# An Antibody Interface on Ribosomal Protein eL30

An arginine on a helix near the N-terminus of the target, large ribosomal subunit protein eL30 from Methanosphaera stadtmanae, meets both an aspartate and an aromatic ring of the starting antibody Fv. The site extends from this helix to a second helix and the loop that follows it.

Target sequence: MDIERGIRVAVDTGKVILGSNKAIQAIKLGNGELAIMAENTPKNVKADIEAYSKLSEMPVYTFEGSSVELGSICGKPFTVSVLIIQEPGDSNILEIKE

Starting design: VH: QVQLQESGPGLVKPSETLSLTCTVSGFSISNAQLHWVRQAPGKGLEWLGVIWVGEGTNYNTPFTSRLTISVDTSKNQFSLKLSSVTAADTAVYYCARLRAGYFDHWGQGTLVTVSS VL: EIVLTQSPDFQSVTPKEKVTITCRASQSVFSFLHWYQQKPDQSPKLLIKHADDLASGIPSRFSGSGSGTDFTLTINSLEAEDAATYYCQQDLNGPVTFGQGTKLEIK

The predicted pose of the binder on its target:
């Protein structure tokens, strides 16, 4: 699977939440299908994501790259540490859960 | 059906401001990633800049001091202003939508000639 | 800025030949490398998206391959209407960049 393509297509054709604060809120509420985080996500944010994702049973995937690289993959002018896939759009990104 | 259409003067005098408008239809401009690209006669494609509507702009480095890209969502339009033009700015100007990393729709292009 | 270098700059080709055009990125763009065809006095036309995904309405004689830094566009039996200039494009790490173009002409 081309993870980077899947992320970009989901961002542009689906419903995706970008940013750690919004992502944590979405995880708390179970509002989404998949969390993706950069490998350099700050430890406190990573701990929150792991704790809340266990409670809401939302899968978490760690992207093998930095938040700068993940932001670029998303086609955004800002860094992205965490994103939530709510709807995959035309992408096959949710297949990484399997 | 998605369409983009450039409009504006075909002739601009040196030192003046080149101003173009792209009118879009078939999609909402509100969350779009919209670009300007130009092509000098007989030359390759040159990226000018982007507006992420509602998020910001980014301009190609040579143009940062002269280029402004703006949007009017009520008219479904976005615009290019390039100040202090010279003959080197003579080109066909395209507006285009970028989606999933590629330009899925282009305008037809409009030739702008910079001449006294 | 990610520089895209195409090869060759120009090629004179015979109908029904297989034609290969390359694009090399100065750093990895993953699969975010796209190909366009441009005929005189026309806007660029999308051929291949994401390295290998044929765009809607494009003949199957066109194909793409590659990932990371090295990419190839192939025309597997050239037709006369394929005489055009071909560009690769990426959008990672800030500015969008295009290759310098590859012009194909019919012998």

All structures and outcomes described here are computational predictions, not measurements. Residues are numbered sequentially along each chain rather than by an antibody convention, making the arginine target R8 and its salt-bridge partner light-chain D91. Each mutant is built on and compared with the baseline, the best design so far.

## Light-chain CDR1 and heavy-chain CDR3 at the N-terminal helix

Light-chain F32L replaces a ring that rests against target E4, R5, R8 and I73. The predicted verdict on this mutant is detrimental, and the baseline stands. Leucine reaches only R5. The heavy chain picks up contacts with target V9, T13 and G75, but these apparently fail to compensate here for a ring spanning both helices.

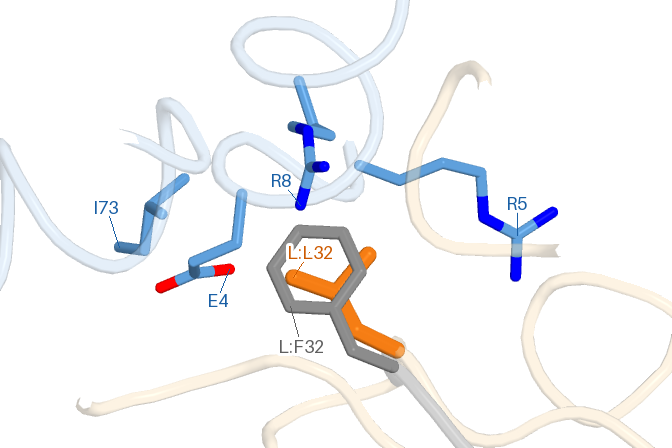
Light-chain F32L beside target E4, R5, R8 and I73, with the old side chain gray, the new one orange and target residues blue. The close-ups each come from a single predicted structure, whose polar contacts are dashed; a bond that most other predictions lack is treated as absent in the text.

The next mutant combines heavy-chain R99Q and G101E with light-chain N93Q. R99 hydrogen-bonds to the backbone of target D12, G101 grazes target R8 and D12, and the N93 backbone bonds to target S72. The computed call is far worse, and the mutant is dropped. It cannot be placed reliably on the target, so its contacts offer no explanation.

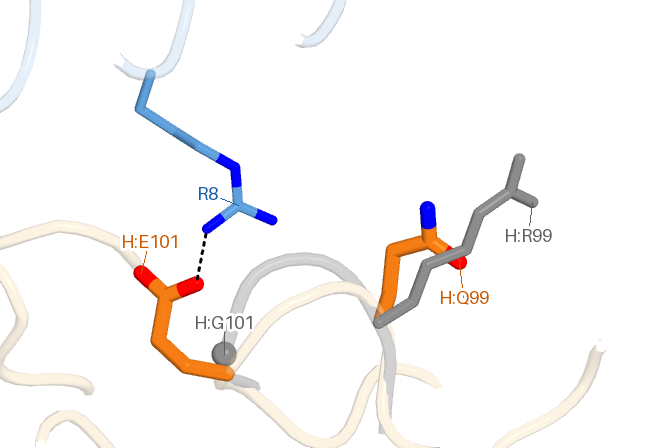
Heavy-chain G101E and R99Q with target R8, the old binder superimposed on the new pose.

Light-chain S31E alters a serine that hydrogen-bonds to target D2. Following this mutation, predicted binding is probably reduced, so serine stays. The glutamate contacts target D2 and R5 and bonds to the R5 backbone, but its charge lies near target D2 and E4, and repulsion may outweigh those contacts.

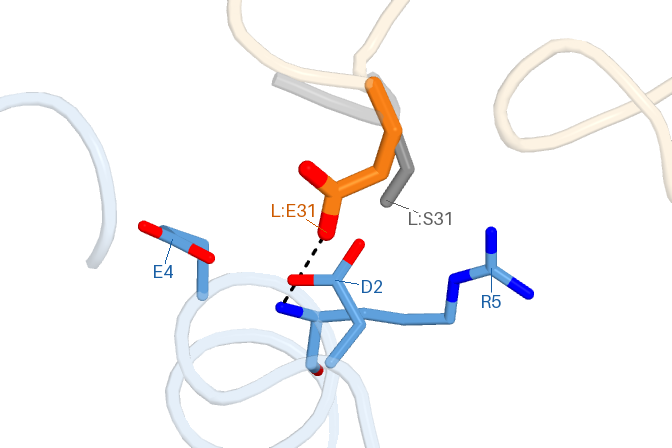
Light-chain S31E with target D2, E4 and R5.

## The second helix and its adjoining loop

Heavy-chain Q33S and W52L are paired with light-chain F30N. Q33 skims target R8 and G75, W52 bonds to the target G75 backbone and leans on P77, and F30 covers target E4, E69 and I73. Modelled engagement persists essentially unchanged, and the baseline is kept. S33 and L52 make no lasting contact, N30 only brushes E4, and light-chain N93 loses its bond to target S72. New packing elsewhere, on target V9, T13 and I73, may offset these losses.

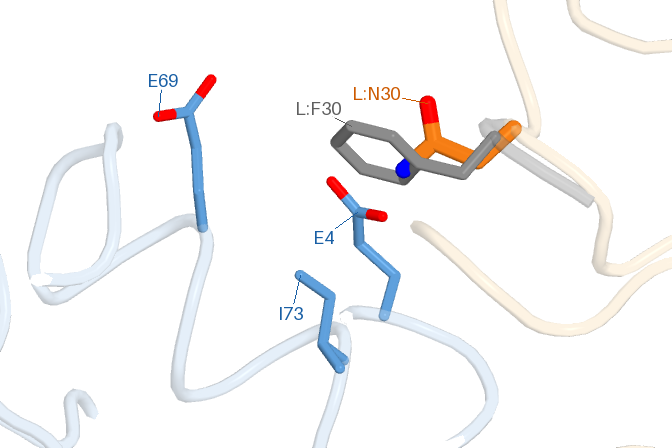
Light-chain F30N with target E4, E69 and I73.

## Heavy-chain CDR3 around target D12

Consider heavy-chain W52L, R99H and G101Y, which replace the tryptophan on target G75 and P77, the arginine bonded to target D12 and the glycine beside target R8 and D12. Relative to the baseline, predicted affinity is greatly lowered, and the mutations are discarded. No dependable binding orientation emerges. Since W52L is tolerated in the preceding combination, suspicion falls on the CDR3 changes.

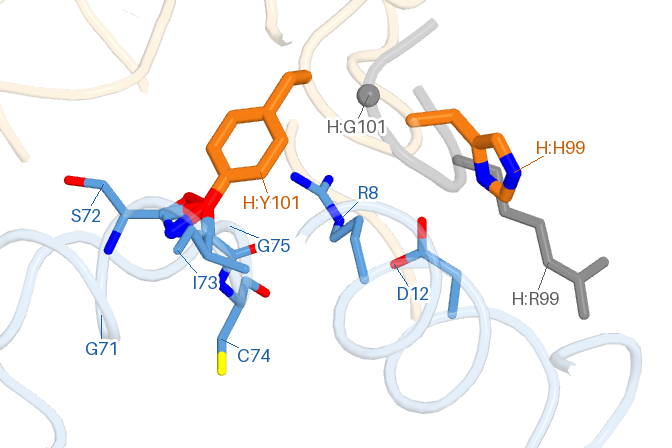
Heavy-chain G101Y and R99H with target R8, D12 and the stretch from G71 to G75.

Another mutant joins heavy-chain A100N and G101Y to light-chain H50E. The A100 backbone bonds to target D12, with G101 nearby, while H50 lies against target R5 and bonds to it through its own backbone. The computed verdict is strongly detrimental, leaving the baseline in place. The complex is again uncertain. Every mutant that enlarges G101 behaves this way, suggesting little room there, although none isolates that change.

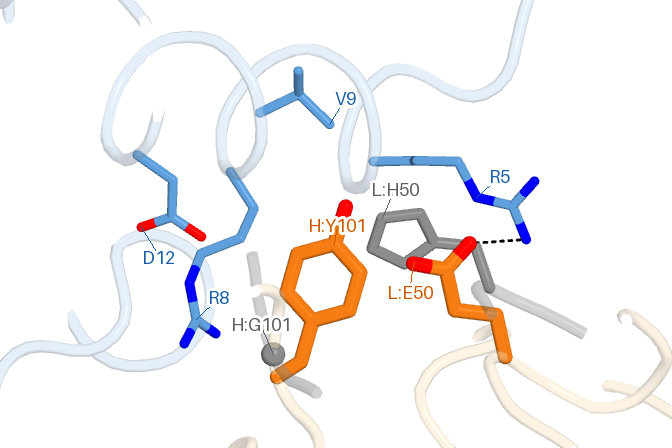
Heavy-chain G101Y and light-chain H50E with target R5, R8, V9 and D12.

Heavy-chain A100F changes only the alanine whose backbone bonds to target D12. The predicted call is far better, and this mutant becomes the baseline. The bond survives, and the ring settles against target V9, D12 and T13, plausibly burying helix surface that a methyl group leaves exposed.

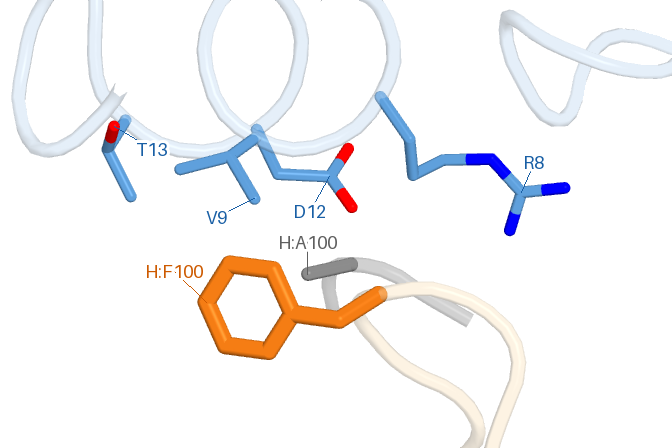
Heavy-chain A100F with target R8, V9, D12 and T13.

## The light chain across both helices

Light-chain S31K, F32I and N93I alter the serine bonded to target D2, the ring now on target E4, R5 and R8, and the asparagine whose backbone bonds to target S72. Following these mutations, predicted binding is sharply reduced, and none is retained. Without a trustworthy pose, the loss cannot be traced to particular contacts.

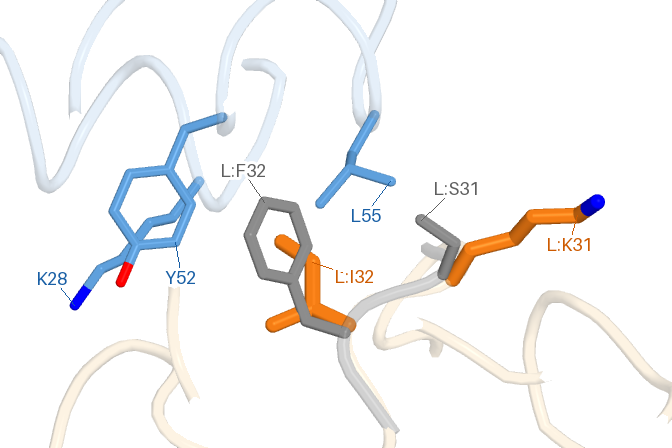
Light-chain F32I and S31K with target K28, Y52 and L55, the old binder superimposed on the new pose.

Heavy-chain F100G accompanies light-chain F32L and N93G. These remove the ring on target V9, D12 and T13, the ring on target E4, R5 and R8, and the side chain of the residue bonded to target S72. Modelled engagement intensifies, and all three mutations enter the baseline. G100 keeps the backbone bond to D12, L32 now meets target R8 and I73, and G93 lightly brushes target S72 and G75 to P77. Heavy-chain W52 and R99 lose their bonds to the target backbone, while R99 gains packing on target T13.

These contacts do not readily explain the gain. The glycines may let the loops settle differently, but no single mutation can be credited. F32L, unfavorable alone in the starting design, makes different contacts in this setting.

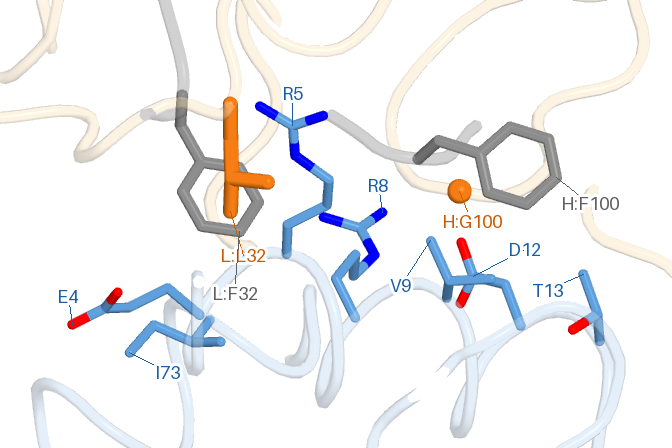
Light-chain F32L and heavy-chain F100G with target E4, R5, R8, V9, D12, T13 and I73.

## The flanks at target R5 and P77

Consider heavy-chain W52F with light-chain F30K and D52W. The original tryptophan rests on target P77, F30 covers target E4 and I73, and D52 forms a salt bridge with target R5. Expected affinity falls far below that of the baseline, which is retained. Heavy-chain F52 contacts target K76 and P77. In the light chain, K30 trades I73 for a salt bridge with target E69, and W52 lies against R5, whose salt bridge passes to light-chain D53. Light-chain L92 also leaves target S72. Lost packing on the second helix and removal of D52 are plausible causes, but their effects cannot be separated.

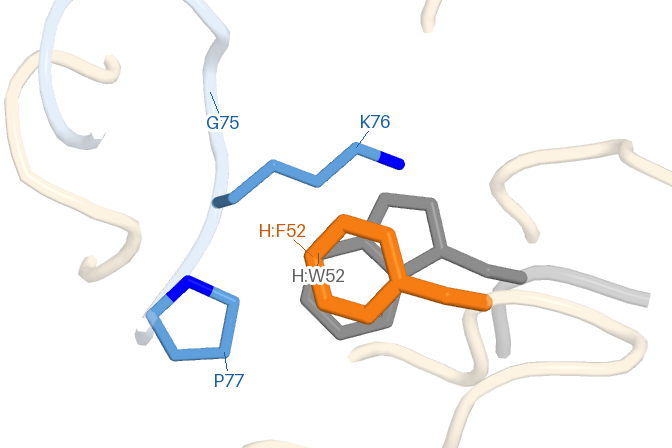
Heavy-chain W52F with target G75, K76 and P77.

Heavy-chain N58L and L98I, together with light-chain P95R, change residues with little direct contact. N58 grazes target P77, L98 grazes target R8 and D12, and P95 has no consistent partner on the target. The predicted verdict is beneficial, and this mutant becomes the baseline. The new side chains touch the target no more than the old ones. However, heavy-chain Q33 gains a hydrogen bond to target R8, and light-chain G94 pairs backbone to backbone with target G75, suggesting that the mutations act indirectly by repositioning neighbors.

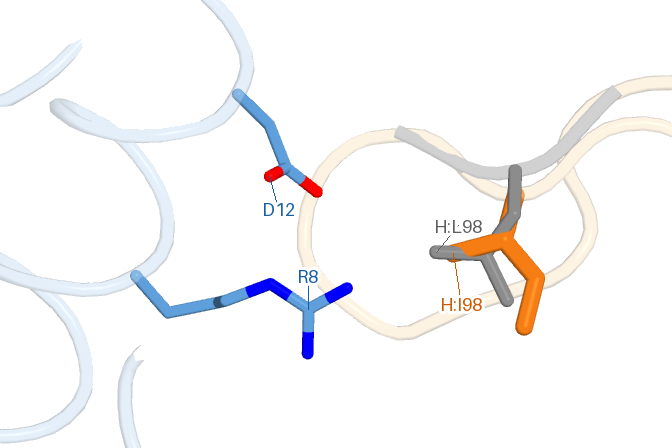
Heavy-chain L98I with target R8 and D12.

## The center of the site, from target R8 to G75

Heavy-chain G100F is combined with light-chain F30Y and L32F. The G100 backbone bonds to target D12, F30 contacts target E4 and I73, and L32 contacts target R8 and I73. The computed call is worse, so the baseline holds. F100 covers target V9, D12 and T13, F32 extends to target E4 and R5, and Y30 bonds to target E69. Yet heavy-chain Q33 loses the hydrogen bonds it makes to R8 and D12 in the baseline, and heavy-chain R99 leaves T13. These losses may outweigh the extra packing.

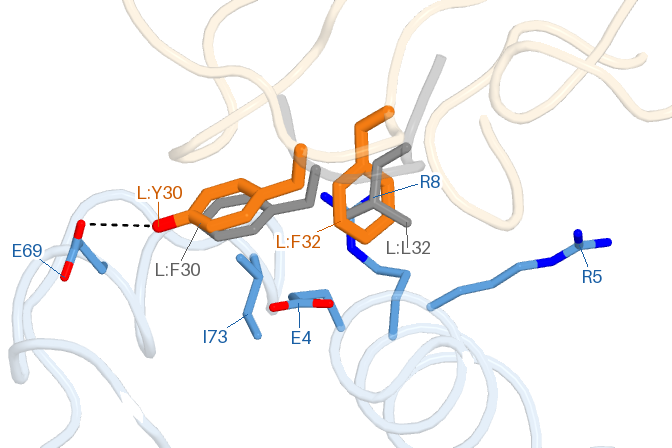
Light-chain L32F and F30Y with target E4, R5, R8, E69 and I73.

Heavy-chain G100F alone replaces the glycine bonded to target D12. Following this mutation, predicted binding is reduced, and glycine stays. The backbone bond remains, the ring contacts target V9 and T13, and the light chain gains contacts with target R5, but the same heavy-chain Q33 and R99 interactions disappear. A ring that greatly improves on alanine in the starting design thus seems to compete with interactions formed since.

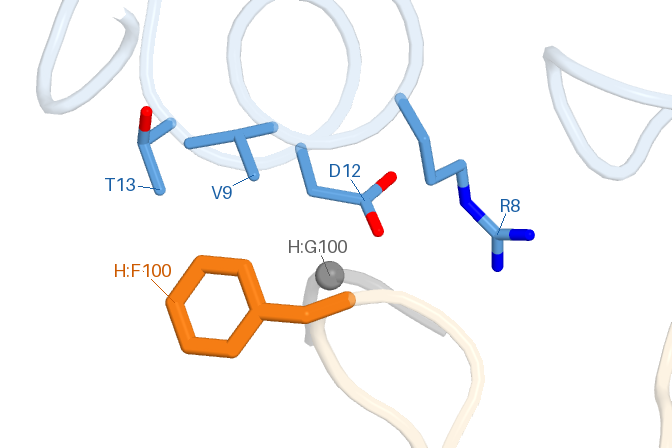
Heavy-chain G100F with target R8, V9, D12 and T13.

Light-chain G94Q adds a side chain to the glycine paired with the target G75 backbone. Modelled engagement wanes, and the mutation is not kept. Glutamine instead bonds to the backbone of target K76 and touches P77. In the heavy chain, R99 gains a salt bridge with target D12 and W52 a bond to G75, but Q33 loses its hydrogen bonds and E55 its salt bridge with K76. The added bulk probably shifts the fit across both chains.

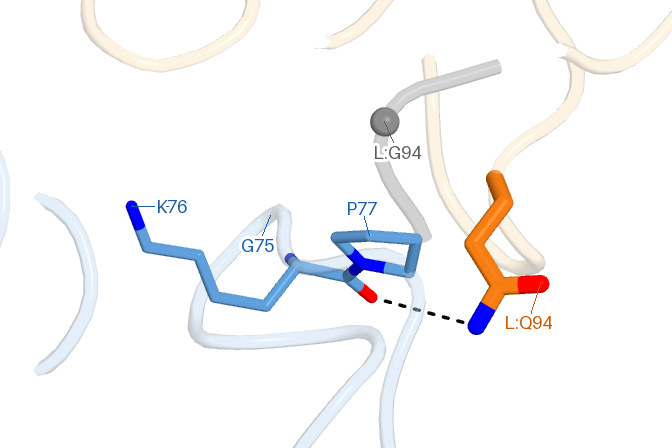
Light-chain G94Q with target G75, K76 and P77.

## The interface as a whole

The best design carries heavy-chain N58L, L98I and A100G with light-chain F32L, N93G and P95R. It is predicted to bind far better than the starting design, and its interface is modelled with confidence.

Final design: VH: QVQLQESGPGLVKPSETLSLTCTVSGFSISNAQLHWVRQAPGKGLEWLGVIWVGEGTLYNTPFTSRLTISVDTSKNQFSLKLSSVTAADTAVYYCARIRGGYFDHWGQGTLVTVSS VL: EIVLTQSPDFQSVTPKEKVTITCRASQSVFSLLHWYQQKPDQSPKLLIKHADDLASGIPSRFSGSGSGTDFTLTINSLEAEDAATYYCQQDLGGRVTFGQGTKLEIK

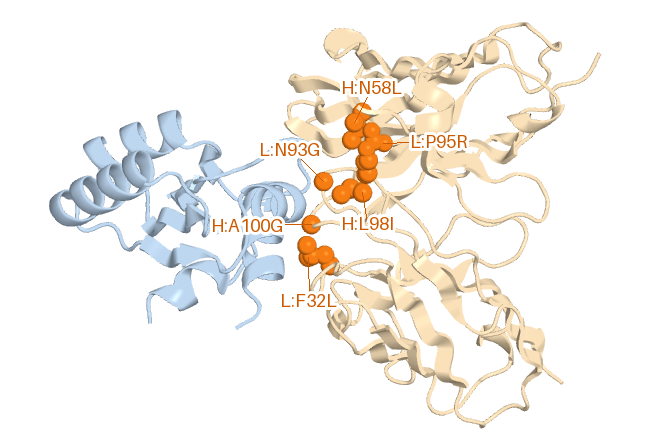
The final complex, with the target pale blue, the binder pale orange and side chains that differ from the start as orange spheres.

Along the N-terminal helix, the predictions favor polar complementarity: light-chain aspartates D52 and D91 opposite target R5 and R8, light-chain H50 against R5, and heavy-chain Q33 bonded to target R8 and D12. Heavy-chain position 100 holds D12 through its backbone, and glycine is preferred to phenylalanine once the Q33 bonds are present. In the favored design, hydrophobic light-chain F30, L32 and L92 cover target I73 and S72, while light-chain glycines 93 and 94 pair with the backbone of target S72 and G75. Heavy-chain E55 offers an acid to target K76, and heavy-chain W52 a ring to target P77.

The predictions disfavor glutamine at light-chain 94 and, less certainly, an acid at light-chain 31, where neutral serine suits target D2. Enlarging heavy-chain G101 or replacing heavy-chain R99 also looks risky, though the evidence comes only from combined mutations. Added packing appears unfavorable when it displaces the hydrogen bonds to target R8 and D12.